Side-chain replacements in a nanobody against RaiA

The target is RaiA, a ribosome-associated translation inhibitor, here from a PVC group bacterium. The site is a mostly helical surface with a short adjoining loop.

Target sequence: MAIEVTMRHSDVRIESLKDYAEARMEKLQKRFPKVTSINIVIDVDAKKRMYMCEVVANRLGETAVGAKEFSESGKSVIDAAAARAERQLLKWRVKARKGSVRKQRAASVKNA

Starting nanobody: EVQLVESGGGLVQAGGSLRLSCVASGITLGGSLNAWYRQPPGNERDWVATIYNGRITYADSVKGRFTVSRDNAKNTLYLQMNSLEPEDTATYYCWDLDAEIWGQGTLVTVSS

Modelled complex:
């Protein structure tokens, strides 16, 4: 199990964001044990003061989950990317459970 | 109003110790990511240490010499600096991620 944090285009605030990002990804991995590794990339354009955060969660025997977000806040961009990845992981967990016993109306709701 | 105020800086001989304080007002430090940074004269601000969610991380240059702690009852972040070297001479700043603010800094001068 590995969490890799990549910081691009250095900003003095990015080093402390690394620790925040690691902690946030650890929470995600603990909630979804099938996640075997997480790569998180944080990039900043200091001129525009715009952060980008991309999360890729690899899963045992399943397609990776990806999420990418932009924000003017380093904390917010990490939170948003993590939340989007979490929603994707939850969607797949519900789908897998429905294929066994528990019934949700996910398959009957729509084709999306 | 939200403020961080650093204090405890001063002149100290190499090998000596200092304890810096950062008192927060208008925000609660507990639960937030807090960090210490420093700016050596004529140089960019550098990351020193982070405390978040029970985890503390240090820059390699200060590991084993500096210790971060936080007293939530006093809403105060501390930096204990031991075995000080002339290269530690800098203005030291504290940072709060949730509010995204800096303190005004406290100058530490380490003489040989």
């Amino acid at each position: 199990m590995a969490i890799e944090v990549t910081m691009r285009h250095s900003d003095v605030r990015i080093e402390s964001l690394k620790d925040y990002a690691e902690a946030r990804m650890e929470k995600l991995q603990k909630r979804f044990p099938k996640v075997t590794s997480i790569n998180i990339v944080i990039d900043v354009d200091a001129k525009k003061r715009m952060y980008m955060c991309e999360v890729v969660a690899n899963r045992l025997g399943e397609t990776a989950v990806g999420a990418k977000e932009f924000s003017e806040s380093g904390k917010s961009v990490i939170d948003a990317a993590a939340a989007r990845a979490e929603r994707q992981l939850l969607k797949w967990r519900v789908k897998a459970r429905k294929g066994s016993v528990r019934k949700q109306r996910a398959a009957s709701v729509k084709n999306a | 109003e939200v403020q961080l105020v650093e204090s405890g800086g001063g002149l100290v001989q190499a090998g000596g110790s200092l304890r810096l304080s950062c008192v927060a007002s208008g925000i609660t430090l507990g639960g937030s990511l807090n960090a210490w940074y420093r700016q050596p004269p004529g140089n960019e601000r550098d990351w020193v240490a982070t405390i978040y969610n029970g985890r503390i991380t240090y820059a390699d240059s200060v590991k084993g010499r500096f210790t971060v702690s936080r007293d939530n009852a006093k809403n105060t972040l501390y930096l204990q600096m031991n075995s000080l070297e002339p290269e530690d001479t800098a203005t030291y700043y504290c940072w709060d991620l949730d509010a995204e603010i800096w303190g005004q800094g406290t100058l530490v001068t380490v003489s040989s």

Structures and binding changes are all computed, and none is measured. Numbering runs sequentially along each chain, without an antibody scheme. Each candidate is built on the current lead and compared with it. That role first falls to the starting nanobody, which the model cannot place reliably on RaiA.

L97N, in CDR3, shifts predicted binding unfavorably. Neither the leucine nor the polar asparagine version docks convincingly, so there are no contacts to explain the drop.

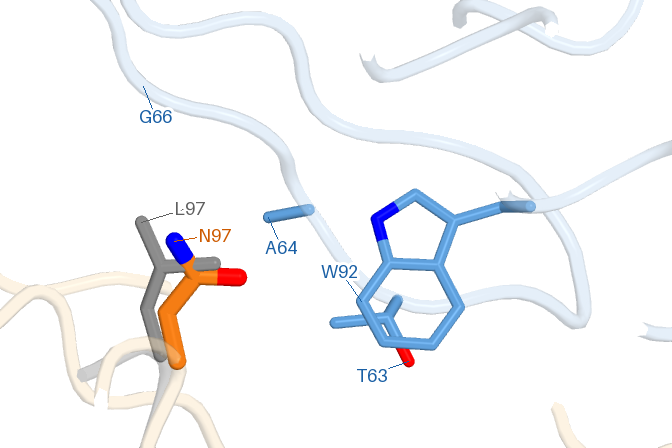
L97N (old side chain gray, new orange) with target T63, A64, G66 and W92 (blue), the old binder overlaid on the new pose. The close-ups each come from a single predicted structure, whose polar contacts are dashed; a bond that most other predictions lack is treated as absent in the text.

L33S in CDR1 with R55K in CDR2 brings a predicted loss. One removes hydrophobic bulk and the other keeps a positive charge, but the placement remains too uncertain to interpret.

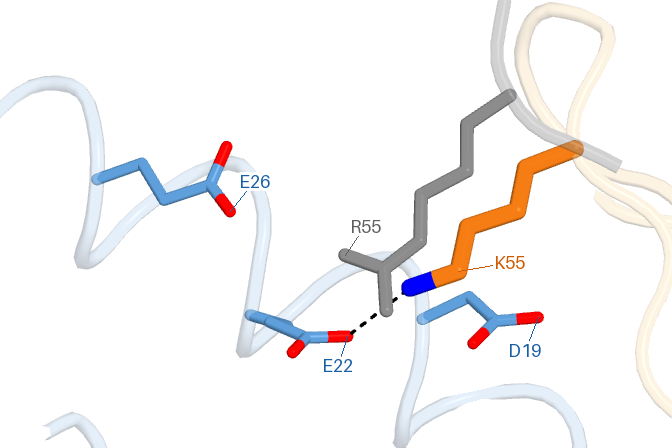
R55K with target D19, E22 and E26.

Taken on its own, R55N appears to disfavor modelled binding. It removes the charge, though again there is no reliable interface to inspect.

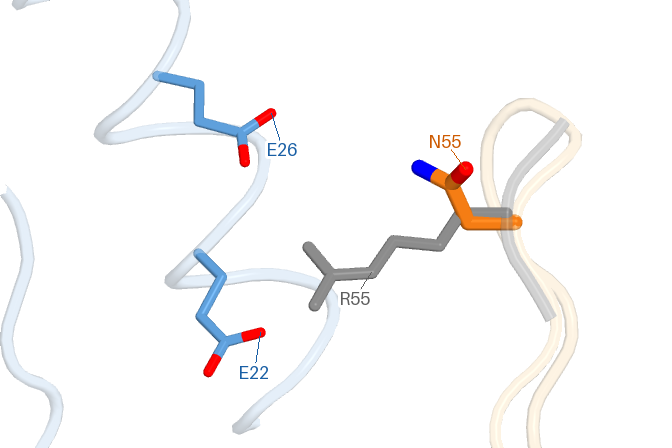
R55N with target E22 and E26.

If L33F and R55Y are made together, recognition is expected to deteriorate. The two aromatic rings leave the docking unresolved, and the starting nanobody remains the lead.

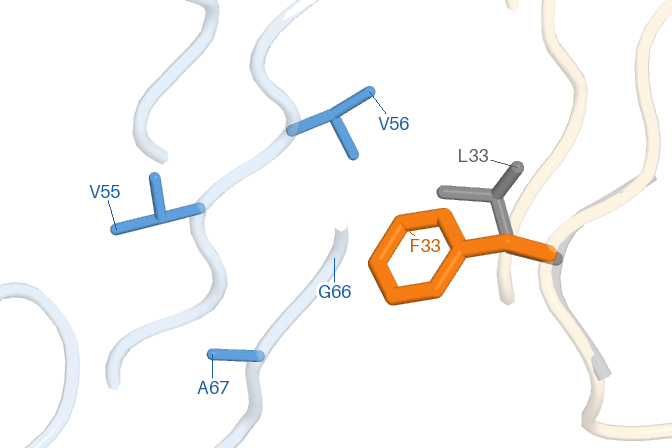
L33F with target V55, V56, G66 and A67, the old binder overlaid on the new pose.

T57K, in CDR2, shifts predicted binding favorably. A well-defined complex now emerges, with the lysine lying against target D19 and forming a salt bridge to it. A long, positive side chain plausibly anchors this acidic patch in a way threonine cannot. T57K is carried forward.

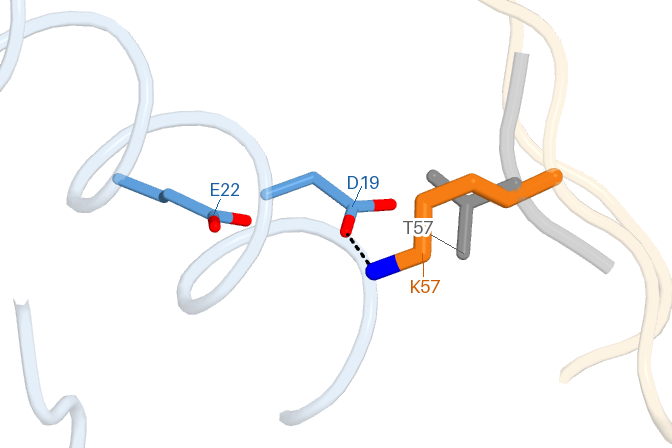
T57K with target D19 and E22.

Combining L33G with D98E in CDR3 brings a large predicted loss. In the lead, L33 rests on target S16, D19 and Y20, while D98 only grazes target K75. The candidate has no reliable placement. Stripping away the leucine's packing is a plausible cause, but the two replacements cannot be separated.

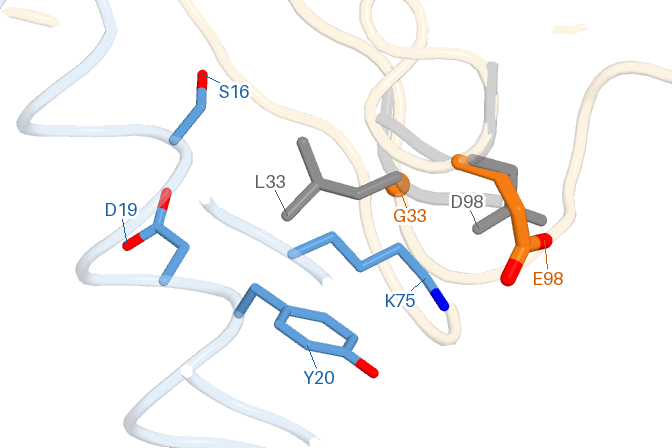
L33G and D98E overlaid on the earlier pose, with target S16, D19, Y20 and K75.

By itself, L97A appears to strongly disfavor modelled binding. Leucine sits against target Y20 and K75, and with alanine the docking becomes uncertain. A methyl group is probably too short to cover the tyrosine ring and the lysine's hydrocarbon stem.

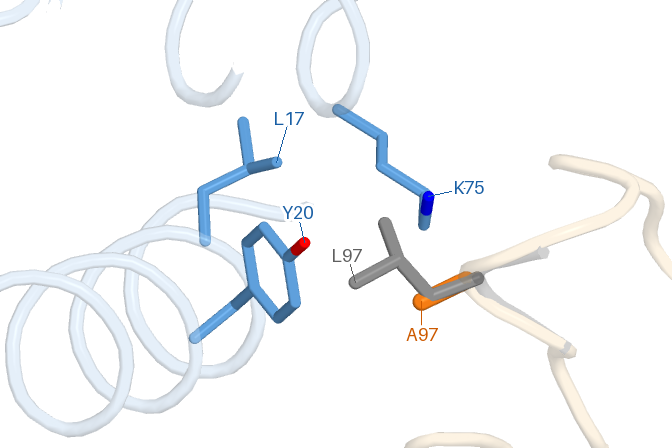
L97A overlaid on the earlier pose, with target L17, Y20 and K75.

With W95Y and D98N, both in CDR3, recognition is expected to improve. Tyrosine lies against target R13 and S16 as tryptophan does, asparagine still just brushes target K75, and the nanobody's Y37 loses contact with target V12. These contacts do not explain the gain, and both replacements enter the lead.

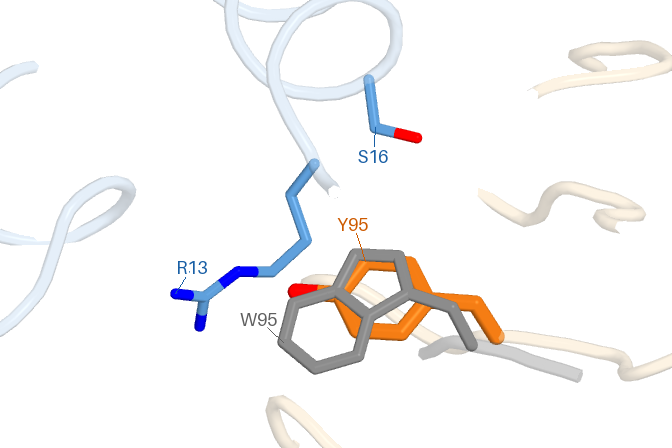
W95Y with target R13 and S16.

R55N and L97F, placed in the current lead, shift predicted binding unfavorably. R55 has salt bridges to target E22 and E26, whereas asparagine makes no lasting contact. Phenylalanine keeps target Y20 and K75 and adds S16 and L17, but the nanobody's Y95 loses S16. The missing charge pairs may outweigh the wider packing, or the ring may crowd its neighbor.

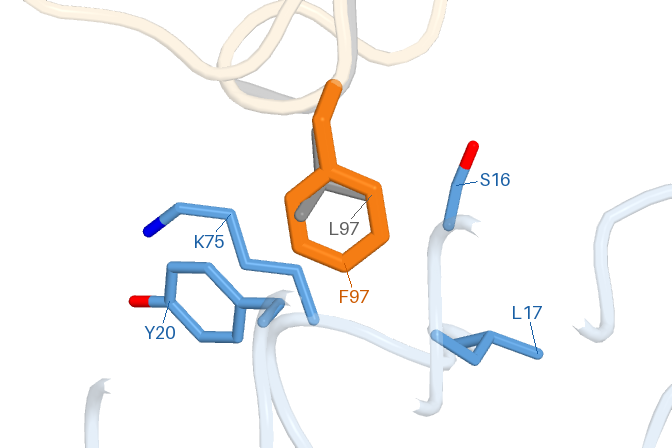
L97F with target S16, L17, Y20 and K75.

For L33E with the reversion Y95W, the predicted consequence is a large loss. The nanobody docks differently. Position 33 leaves its seat on target S16, D19 and Y20 to lie against I14 and E15, hydrogen bonding to S16 and the backbone of E15 and S16. Position 95 moves from target R13 and S16 to V12. Repulsion between the glutamate and target D19 could contribute, though neither replacement is isolated.

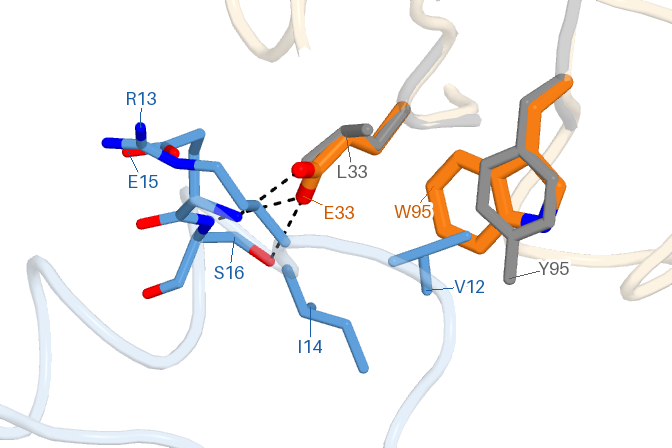
L33E and Y95W with target V12, R13, I14, E15 and S16, the old binder overlaid on the new pose.

Taken together, T50K and R55Y, both in CDR2, appear to strongly disfavor modelled binding. In the lead, T50 touches and hydrogen bonds to target D19, and R55 pairs with target E22 and E26. The candidate cannot be placed reliably. Tyrosine cannot form those salt bridges, and lysine may be too long for position 50 despite its complementary charge.

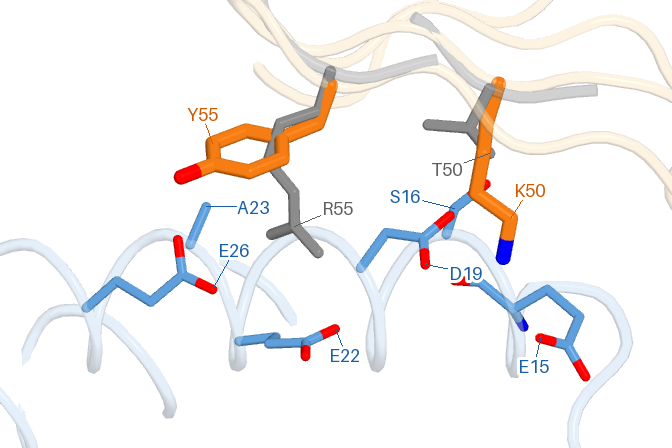
T50K and R55Y overlaid on the earlier pose, with target E15, S16, D19, E22, A23 and E26.

Should L97I and E100N be made in CDR3, recognition is expected to improve. Isoleucine keeps leucine's contacts with target Y20 and K75, while position 100 trades a hydrogen bond to target S73 for a glancing contact with R13. The contacts offer no clear reason for the gain, and both replacements are kept.

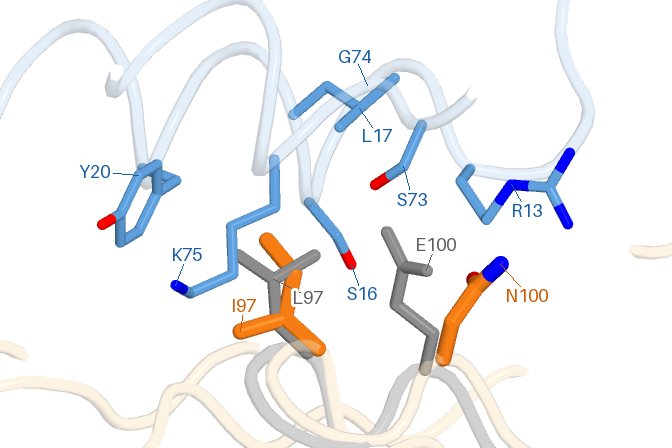
L97I and E100N with target R13, S16, L17, Y20, S73, G74 and K75.

I97V shifts predicted binding sharply for the worse. Isoleucine rests on target Y20 and K75, and with just one carbon fewer the model no longer settles on a complex. Together with the alanine result, this suggests that the position needs a minimum hydrophobic reach.

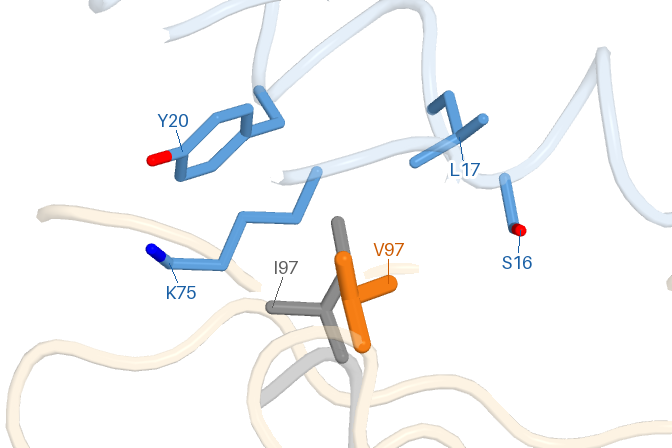
I97V overlaid on the earlier pose, with target S16, L17, Y20 and K75.

L33M brings a large predicted loss. Methionine touches the same target residues as leucine, S16, D19 and Y20, and the nanobody's N98 even gains packing against target K75. The contacts do not account for the drop, although leucine's branched, less flexible shape may fit better.

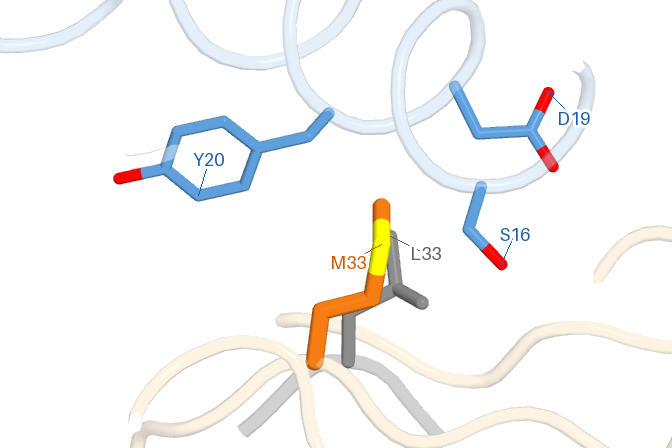
L33M with target S16, D19 and Y20.

On its own, T50N appears to favor modelled binding. Asparagine retains threonine's packing and hydrogen bond with target D19, and adds hydrogen bonds to target S16 and the backbone of E15. An amide can both donate and accept, which likely suits this polar spot. Elsewhere, R55 gains a salt bridge to target D19 and contact with A23, and N98 settles against target K75. T50N joins the lead.

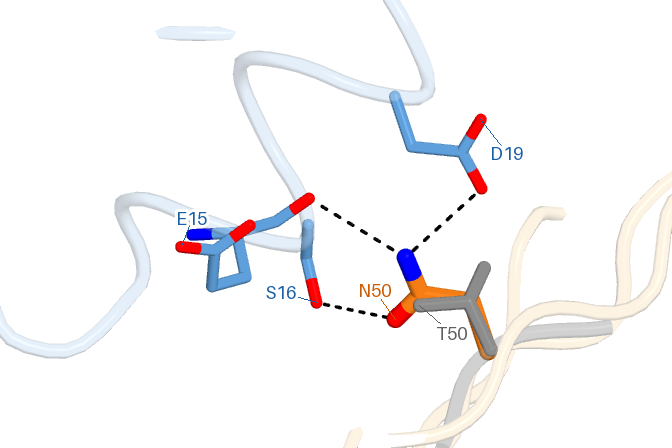
T50N with target E15, S16 and D19.

If L33N is made with Y52S in CDR2, recognition is expected to deteriorate sharply. In the lead, L33 covers target S16, D19 and Y20, and Y52 covers target Y20 and A23. The candidate has no dependable placement, perhaps because two small polar residues give up much of the packing around that target tyrosine.

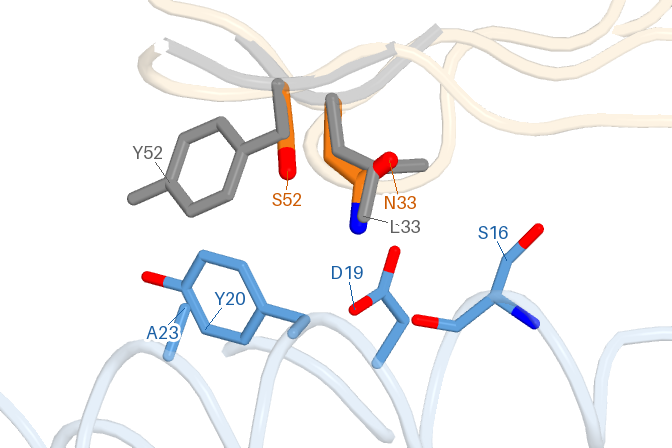
L33N and Y52S overlaid on the earlier pose, with target S16, D19, Y20 and A23.

The best design overall carries T50N, T57K, W95Y, L97I, D98N and E100N. Its interface is confidently modelled, and its predicted binding is far better than that of the start.

Final nanobody: EVQLVESGGGLVQAGGSLRLSCVASGITLGGSLNAWYRQPPGNERDWVANIYNGRIKYADSVKGRFTVSRDNAKNTLYLQMNSLEPEDTATYYCYDINANIWGQGTLVTVSS

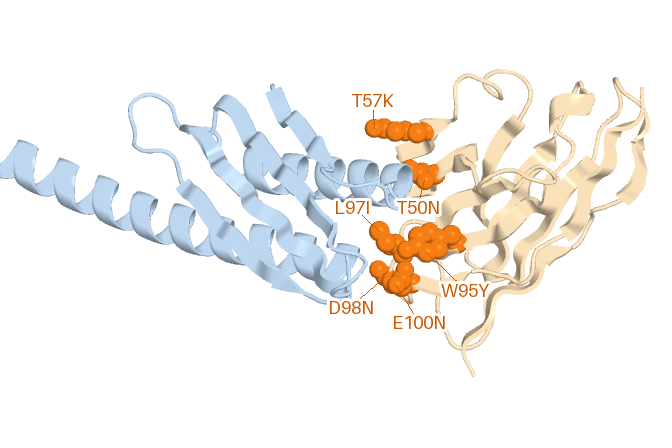
The whole final complex, with the target pale blue, the nanobody pale orange and side chains that differ from the start as orange spheres.

Against RaiA, the predictions favor positive charge facing the acidic residues and closely fitted hydrophobic groups around target Y20. On the nanobody, K57 pairs with target D19 and E22, R55 pairs with those two and E26, and N50 supplies hydrogen bonds to target E15, S16 and D19. Target Y20 is surrounded by leucine at 33, tyrosine at 52 and isoleucine at 97, where leucine also serves.

At the edges, the favored design sets Y95 against target R13 and S16, with neutral N98 and N100 hydrogen bonding to target K75 and R13 respectively. These three were each introduced as part of a pair, so their individual value is uncertain. Framework Y37, R45, W47 and W102 complete the interface along target V12 to S16.

The predictions argue against shortening position 97, replacing L33 even with methionine, or giving up R55. They also disfavor lysine at 50 and serine at 52, though each was seen only alongside another replacement.